# Designing a nanobody against the HigA family antidote protein

The target is the HigA family addiction module antidote protein from Erythrobacteraceae.

Target sequence: MGTATQFRTEHPGHPGRFLKIKLIDERGISVTEAAKALGVARPSLSKLINQRVHLSPEMAVRLEKAFGFPLEAMMQMQTAFDIAEARKKNREIEVQPFQFVGTTSMSQSANREAVR

Starting nanobody, numbered sequentially from its first residue: QVQLQESGGGLVQAGGSLRLSCAASGRTSSLFIIGWFRKAPGKEREFVAAIQVWAGIIYYADSVKGRFAFSRDNAKNTVYLQMNSLKPEDTAVYYCVAASEYIKDVALAEKYDYWGQGTQVTVSS

The two are predicted to dock like this:
Amino acid sequence: MGTATQFRTEHPGHPGRFLKIKLIDERGISVTEAAKALGVARPSLSKLINQRVHLSPEMAVRLEKAFGFPLEAMMQMQTAFDIAEARKKNREIEVQPFQFVGTTSMSQSANREAVR
Amino acid sequence: QVQLQESGGGLVQAGGSLRLSCAASGRTSSLFIIGWFRKAPGKEREFVAAIQVWAGIIYYADSVKGRFAFSRDNAKNTVYLQMNSLKPEDTAVYYCVAASEYIKDVALAEKYDYWGQGTQVTVSS
């Protein structure tokens, strides 16, 4: 991987959508059967598949053990989704950059106005 | 199960631009990653760019970052590679690639299940 170092997040989906397709629909098992294999209550899995809760690290471990979905990939999906949701709320959060005043080199006085 | 068809290759002068397209058909909902490799004469296949479909994470090879832009349309059945500031060393056959399983190292060509037929990009000096 030494040459593929850059990435961007574009339109990430909730991990629940992935699991509905790859765990339930493609494998042809019920939510009840999947929950039993995962050792969780059916409503817990159903909430995740219906995108009502986050994918937790514990559930990601269970998914890896029971169904082979790599832990890192599953947590990357959840993280990407969380970042995208945070970006949507960015415009509603009013916070100004912290300004570091009183620290000035003698050679940079003309550039102090570019702190925006 | 999945077919990939590239288009948009051709001859272009150095500094020019091309846009490659890859149309995916078949069981495209099963795809985990879709992207581009290239093969130049005398060189091994080289990773160019890819998207992890479900997380939306886009990877670029260092050799193309800042010059190439990967995108997909809203239907997610077609991906594009916008190639700007082309150089003679970008001359290669460009392959659309895809896999239905997670790939930890996206640059490993042998991990990709599906390959298009390739489209030639030639950059003249």

Both the structures and the binding effects described here are computed; none of them has been measured.

## Round 1: W54Y with V106P

W54, in CDR2, lies against the target's F18, I21 and M77, and its backbone hydrogen-bonds with the backbone of G13. V106, in CDR3, only grazes the target's A4. Can a smaller, more polar aromatic ring replace the tryptophan while a proline stiffens CDR3?

Prediction: the pair is damaging, and the incumbent stays. The model no longer places either residue reliably, so there are no new contacts to read. Tyrosine offers less surface to a greasy patch, and proline restricts the backbone; either could plausibly contribute, and this round can't separate them.

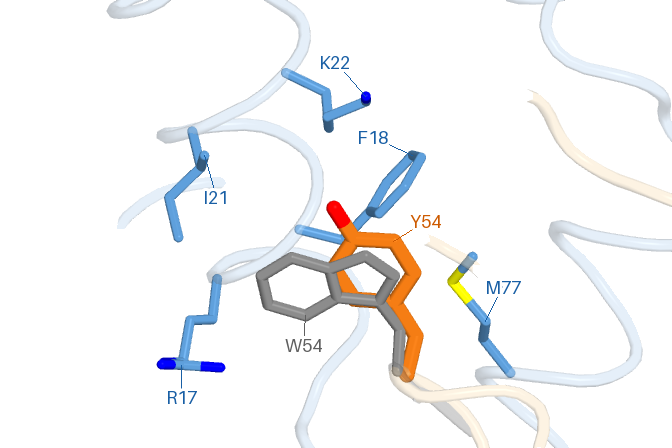
Close-up of W54Y, laid onto the earlier design's pose, with the old side chain gray, the new one orange and the target's R17, F18, I21, K22 and M77 blue. Each close-up shows one of several predicted models, with close polar atoms joined by dashes; the text goes by what most predictions agree on, which may be fewer bonds.

## Round 2: W54F with V106P

The same two positions change again, from the same incumbent. This time W54 becomes phenylalanine, which has no hydroxyl and is fully nonpolar, while V106 again becomes proline. Does a greasier ring against F18, I21 and M77 rescue the combination?

Prediction: affinity is again lower than the incumbent's, which is kept. Neither new residue settles into a dependable position. Since removing the hydroxyl doesn't restore the design, the polarity of tyrosine is unlikely to be the whole problem; lost ring size or the shared proline remains a possible cause.

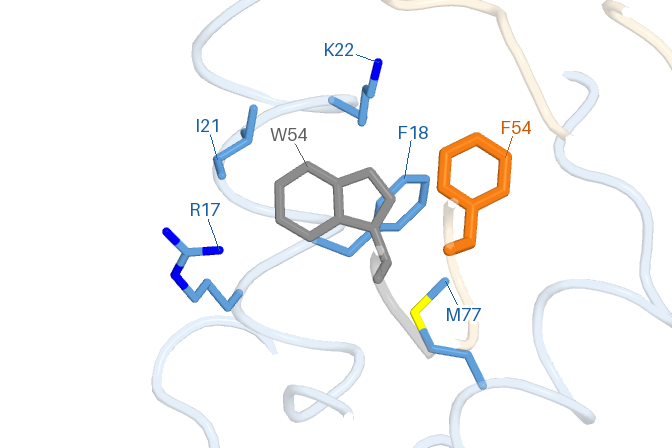
Close-up of W54F, with the target's R17, F18, I21, K22 and M77.

## Round 3: D105F

D105 is in CDR3 and has no lasting contact with the target. The mutation swaps a small, charged side chain for a large, greasy one. Can phenylalanine find something to hold?

Prediction: the swap is tolerated, with affinity about equal to the incumbent's, so the incumbent is retained. F105 finds no stable partner either. Elsewhere, the hydrogen bond from the backbone of the binder's S30 to the target's K22 disappears. A side chain that stays clear of the target probably has little direct influence on binding.

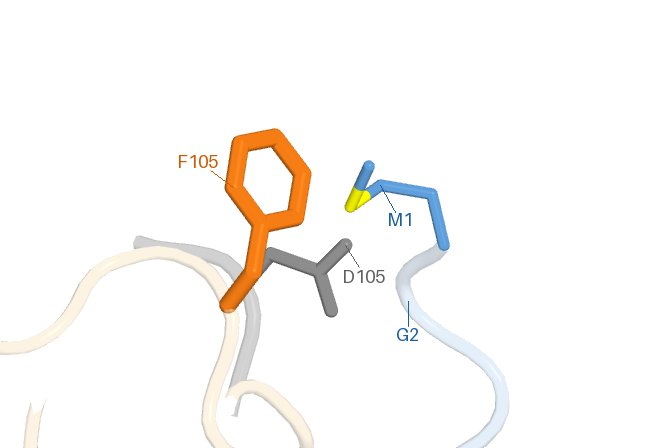
Close-up of D105F, with the target's M1 and G2.

## Round 4: G56K

G56 sits in CDR2, where its backbone hydrogen-bonds with the backbone of the target's E10. Lysine would bring a positive charge close to that acidic residue. Is the possible attraction worth giving up glycine?

Prediction: the mutation is damaging, and the incumbent holds its place. K56 has no position the model is sure of, so a salt bridge with E10 can't be claimed. The likely reason is size: glycine has no side chain, and lysine puts a long one where the two backbones meet.

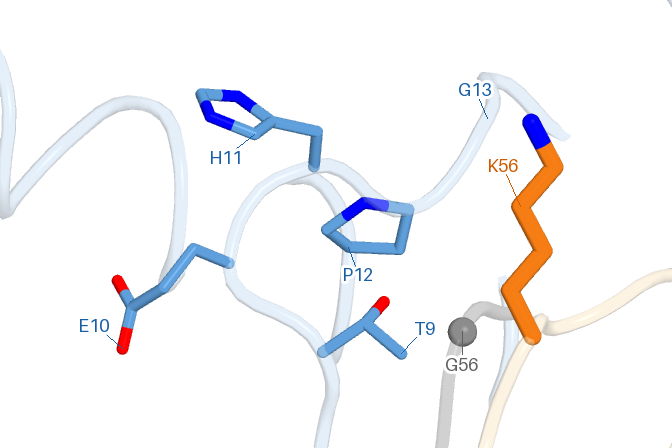
Close-up of G56K, with the target's T9, E10, H11, P12 and G13.

## Round 5: S29T

S29, in CDR1, lightly touches the target's I21 and E26. Threonine keeps the hydroxyl and adds one methyl group. Is that enough to matter?

Prediction: S29T is tolerated, and affinity hardly moves. The incumbent therefore remains. T29 still brushes I21 and E26, and now K22 as well, but none of these contacts is substantial. A small change in size with the same polar group would be expected to have a small effect.

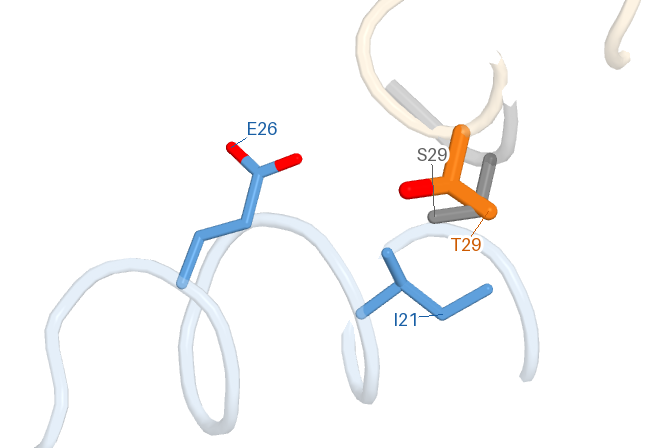
Close-up of S29T, with the target's I21 and E26.

## Round 6: W54F with K104S

W54F returns with a different partner. W54 still covers F18, I21 and M77 and pairs with G13 through its backbone. K104, in CDR3, has no steady contact with the target, and serine removes its charge and most of its length. How does the phenylalanine fare in this company?

Prediction: the pair is tolerated, with affinity close to the incumbent's, which stays in place. F54 lies against F18, I21, K22 and M77, though the backbone bond to G13 is gone, and the binder's I58 gains contact with R8. An aromatic ring at 54 seems able to keep the greasy contacts. Compared with the previous W54F round, this casts suspicion on V106P, without proving it.

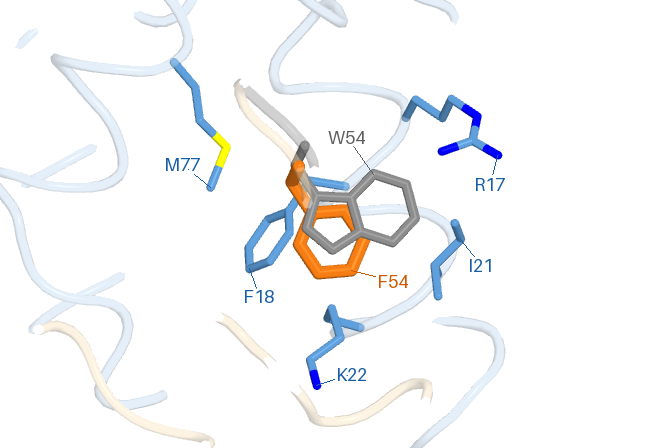
Close-up of W54F from the pairing with K104S, with the target's R17, F18, I21, K22 and M77.

## Round 7: S29G with A55P

S29 touches I21 and E26 only lightly. A55, in CDR2, rests its small side chain on the target's M77. One mutation gives the CDR1 loop more freedom, and the other makes CDR2 more rigid. Can the interface absorb both?

Prediction: affinity is much lower, and the incumbent survives. Neither G29 nor P55 can be placed with confidence. A proline in the middle of CDR2 may disturb the loop's shape, but S29G changes at the same time, so the blame can't be assigned.

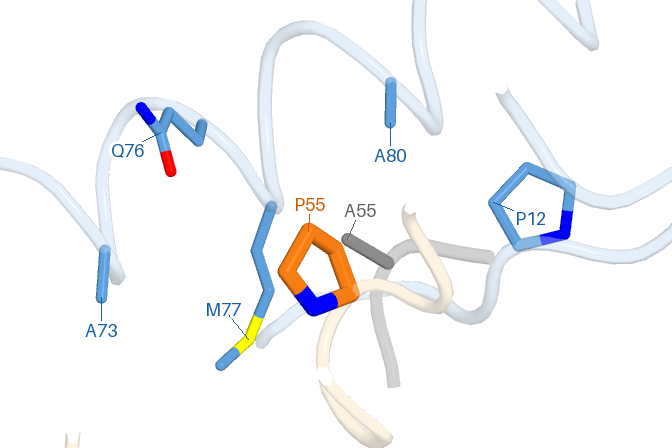
Close-up of A55P, with the target's P12, A73, Q76, M77 and A80.

## Round 8: Y59K

Y59, at the end of CDR2, makes only slight contact with the target's Q6, F7 and Q76. Lysine replaces its aromatic ring with a flexible, charged chain. Does such a lightly engaged residue matter?

Prediction: it does, since Y59K is damaging and the incumbent goes on unchanged. The modelled position of K59 is too uncertain to interpret. The loss of a broad aromatic side chain is a plausible cause, although the weak starting contacts don't fully explain the drop.

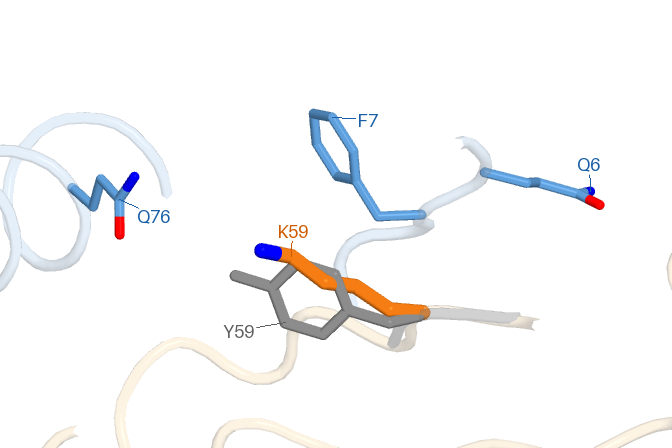
Close-up of Y59K, laid onto the earlier design's pose, with the target's Q6, F7 and Q76.

## Round 9: F32W with Q52F

F32, in CDR1, lies on the target's F18 and M77. Q52, in CDR2, just reaches Q76. Both become larger or greasier: tryptophan at 32 and phenylalanine at 52. Is there room for more aromatic surface?

Prediction: the pair is advantageous, and this design becomes the new incumbent. W32 keeps F18 but loses M77, while F52 covers both A73 and M77. W54 adds K22, Y102 hydrogen-bonds to Q76, and the backbone bond to K22 passes from S30 to S29. Greasy F52 suits A73 and M77 better than polar glutamine would, but the gain belongs to the pair.

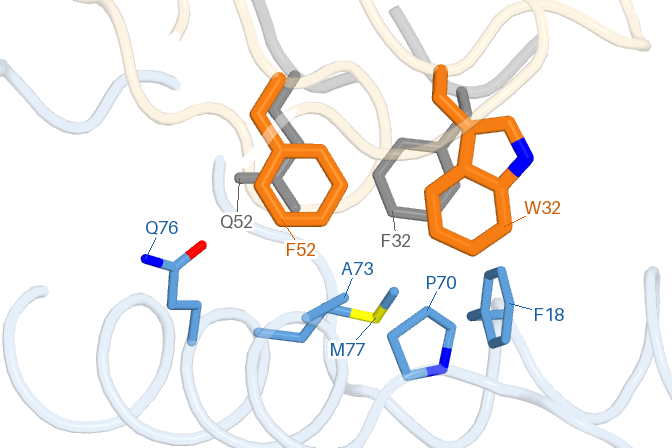
Close-up of F32W and Q52F, with the target's F18, P70, A73, Q76 and M77.

## Round 10: W32F with D113N

In the new incumbent, W32 rests on the target's F18. This round restores phenylalanine there and also changes D113, a CDR3 residue with no stable target contact, to asparagine, removing its charge. Was the tryptophan needed?

Prediction: affinity is lower, so W32 and D113 both stay. F32 still packs against F18, and N113 still meets nothing steadily. The listed contacts therefore don't explain the loss. Phenylalanine's smaller surface is one possible reason, but D113N may also play a part.

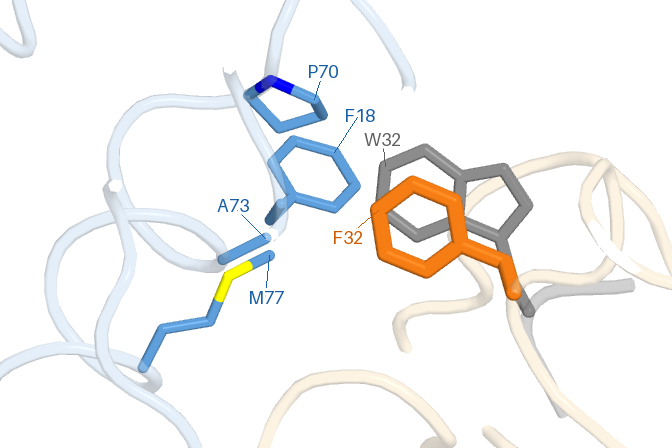
Close-up of W32F, with the target's F18, P70, A73 and M77.

## Round 11: I57S with Y102F

I57, in CDR2, packs against the target's A80. Y102, in CDR3, lies on P70, A73 and Q76 and also hydrogen-bonds to Q76. Serine makes 57 small and polar; phenylalanine keeps the ring at 102 but drops its hydroxyl. What do these two trims cost?

Prediction: together they are damaging, and the incumbent is not replaced. The binder shifts on the target. S57 only skims Q6, R8 and T9, while F102 keeps P70 and A73 but loses Q76. F52 also comes away from A73 and M77. Losing greasy surface at 57 and a polar group at 102 may both hurt.

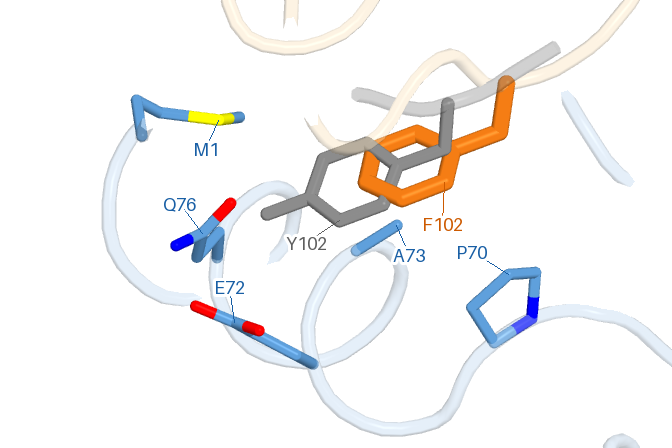
Close-up of Y102F, with the target's M1, P70, E72, A73 and Q76.

## Round 12: A55S with Y102N

A55 touches M77, and Y102 has the same contacts with P70, A73 and Q76 as before. Serine adds a hydroxyl at 55, while asparagine removes the entire ring at 102. Can small polar groups do these jobs?

Prediction: the combination is strongly damaging, leaving the incumbent as it was. The model gives no trustworthy placement for either residue. Asparagine can't replace the broad surface of tyrosine, which is a likely contributor, but A55S can't be cleared.

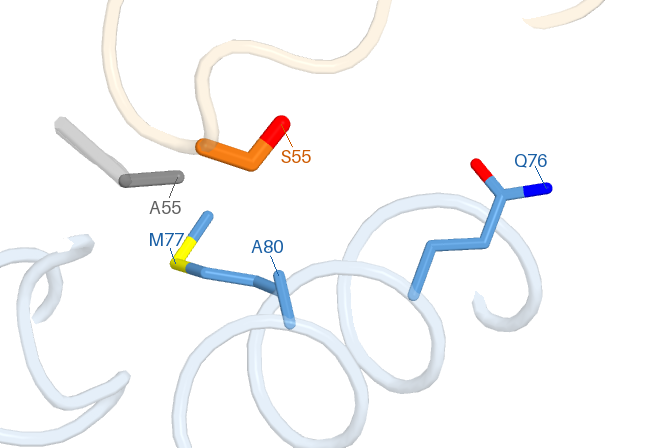
Close-up of A55S, with the target's Q76, M77 and A80.

## Round 13: A55Q with I58W

A55 packs on M77. I58, also in CDR2, pairs with the target's R8 backbone to backbone and lies against R8 and E10. Both side chains now grow, to glutamine and tryptophan. Does more reach bring more grip?

Prediction: affinity is lower, and the incumbent remains. Q55 does reach A73 and Q76, and W58 finds F7, but the binder shifts, the backbone bond to R8 is lost, and F52 leaves A73 and M77. The added bulk has probably pushed other good contacts out of place.

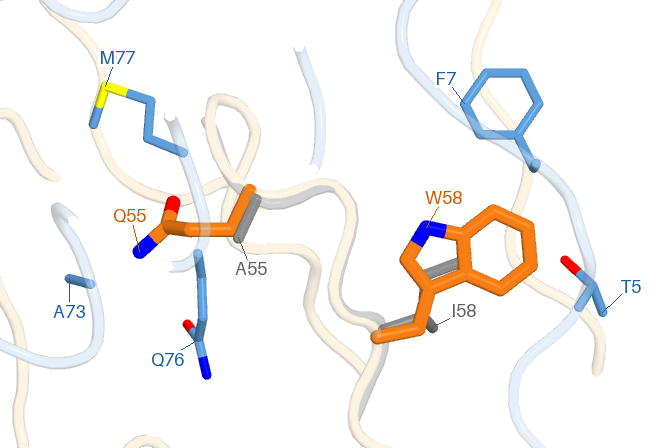
Close-up of A55Q and I58W, with the old binder laid onto the new pose and the target's T5, F7, A73, Q76 and M77.

## Round 14: A55V with G56Y

A55 still sits on M77, and G56 still pairs with E10 through its backbone. Valine is a modest, greasy enlargement at 55; tyrosine is a very large one at 56. Will this part of CDR2 accept them?

Prediction: the pair is strongly damaging, and the incumbent is untouched. No reliable arrangement emerges for either new residue. Crowding is the likeliest reading, particularly where glycine gives way to a bulky ring, though the two effects aren't separated.

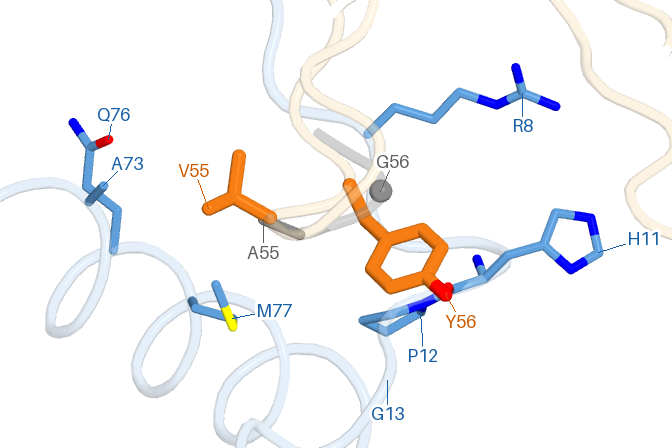
Close-up of A55V and G56Y, with the target's R8, H11, P12, G13, A73, Q76 and M77.

## Round 15: R27K with S30N

Both residues are in CDR1. In the incumbent, R27 has no lasting target contact, and S30 barely meets K22. Lysine keeps the positive charge at 27, while asparagine gives 30 a longer polar side chain. Can such mild changes register?

Prediction: they are advantageous as a pair, and the design carrying both is the new incumbent. K27 still holds nothing steadily. N30 lightly touches E26 as well as K22, and W32 now reaches M77. A longer polar side chain suits these charged neighbors, but contacts this light explain the gain only in part.

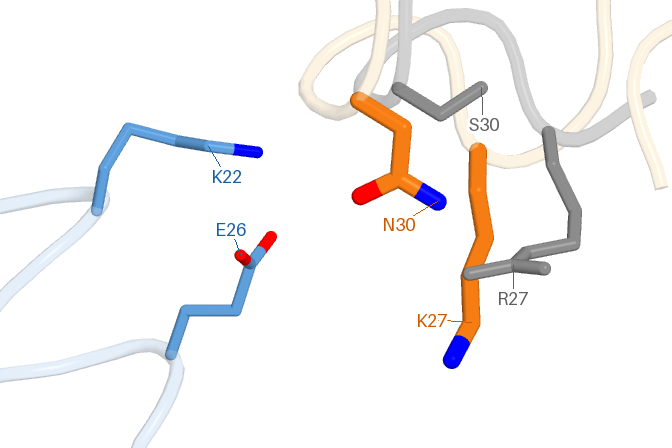
Close-up of S30N and R27K, with the target's K22 and E26.

## Round 16: G56I with Y59E

In this incumbent, G56 merely grazes E10 and Y59 merely grazes Q76. Isoleucine adds a branched, greasy side chain at 56, and glutamate replaces the ring at 59 with a negative charge. With such slight contacts at stake, is there now more freedom?

Prediction: there is not; affinity is far lower, and the incumbent stands. Neither side chain has a believable modelled position. Bulk at 56 and the missing ring at 59 are both reasonable suspects, and the pairing hides their shares.

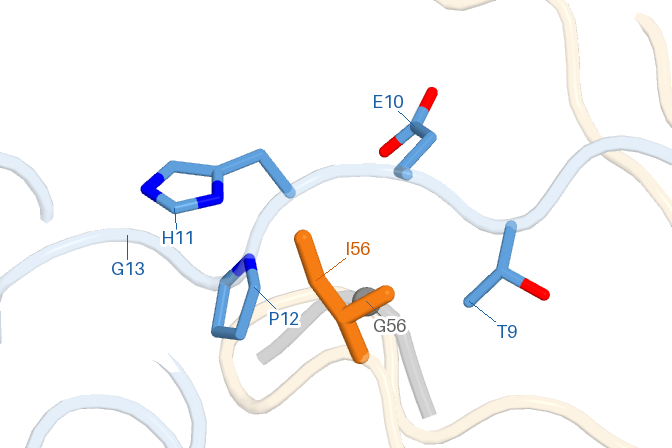
Close-up of G56I, with the target's T9, E10, H11, P12 and G13.

## Round 17: G56P

Now G56 changes alone, from the same incumbent and the same light contact with E10. Proline is compact, but it limits how the backbone can bend. Does a small, rigid residue fit where longer ones were tried?

Prediction: G56P is strongly damaging by itself, so glycine and the incumbent are kept. P56 can't be positioned with any certainty. Even a compact side chain takes up space that glycine leaves empty, and proline's stiffness may add to the problem.

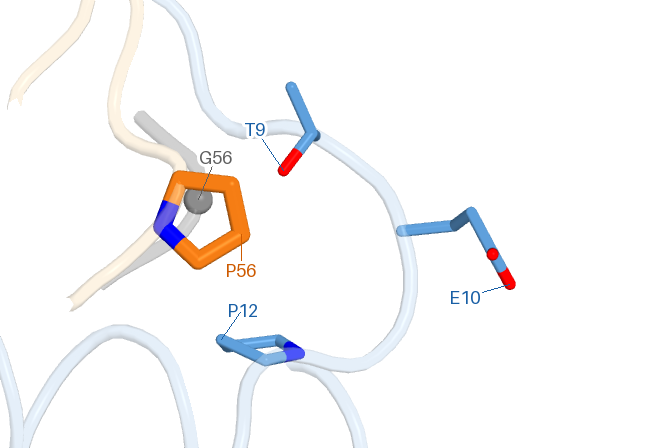
Close-up of G56P, with the target's T9, E10 and P12.

## Round 18: Y102W

Y102 packs on P70 and A73 and hydrogen-bonds to Q76. Tryptophan offers a larger aromatic surface but lacks tyrosine's hydroxyl. Which counts for more here?

Prediction: surface does, as the mutation is advantageous and Y102W joins the incumbent. W102 keeps P70 and A73 and adds E72, while the bond to Q76 goes. The wider ring probably makes up for the lost polar contact.

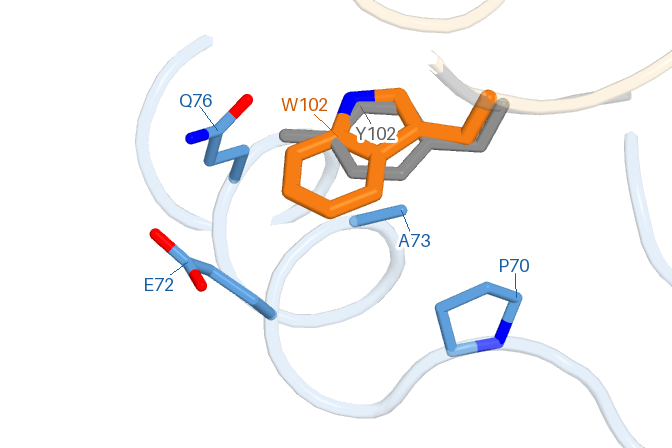
Close-up of Y102W, with the target's P70, E72, A73 and Q76.

## The best design

The design from this last round is the best overall. It carries R27K, S30N, F32W, Q52F and Y102W, and its predicted affinity is far higher than the starting nanobody's.

Final nanobody: QVQLQESGGGLVQAGGSLRLSCAASGKTSNLWIIGWFRKAPGKEREFVAAIFVWAGIIYYADSVKGRFAFSRDNAKNTVYLQMNSLKPEDTAVYYCVAASEWIKDVALAEKYDYWGQGTQVTVSS

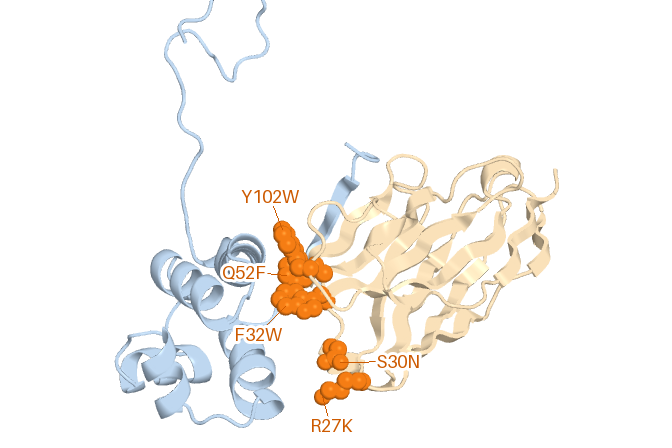
The whole final complex, with the target pale blue, the binder pale orange and the side chains that differ from the start shown as orange spheres.

## What this target wants from a binder

The predictions favor broad aromatic side chains over the target's greasy helical surface. In the final model, W54 covers F18, I21, K22 and M77, W32 covers F18, F69 and M77, and F52 covers A73 and M77. Phenylalanine at 54 is tolerated in one pairing, so tryptophan is not strictly required there. The support for W32 and F52 comes from paired mutations.

Position 102 also favors a large ring, and here Y102W is tested alone. Phenylalanine and asparagine both accompany losses, each with a partner mutation.

Tight spots need restraint. Glycine at 56 is the clearest case: lysine and proline are each damaging alone, and isoleucine and tyrosine fail in pairs. Alanine at 55 looks similar, but every test there includes a second mutation. Y59 is worth keeping too, since lysine alone lowers predicted affinity.

At the edges, polar groups suit the target's charged residues. In the final model, S29 and N30 hydrogen-bond with E26 and K22 respectively, and K104 forms a salt bridge with E72. K104S is tolerated early on, but that is before this bridge appears. Proline at 106 is best avoided for now, as both pairs containing it do worse, though it is never tested alone.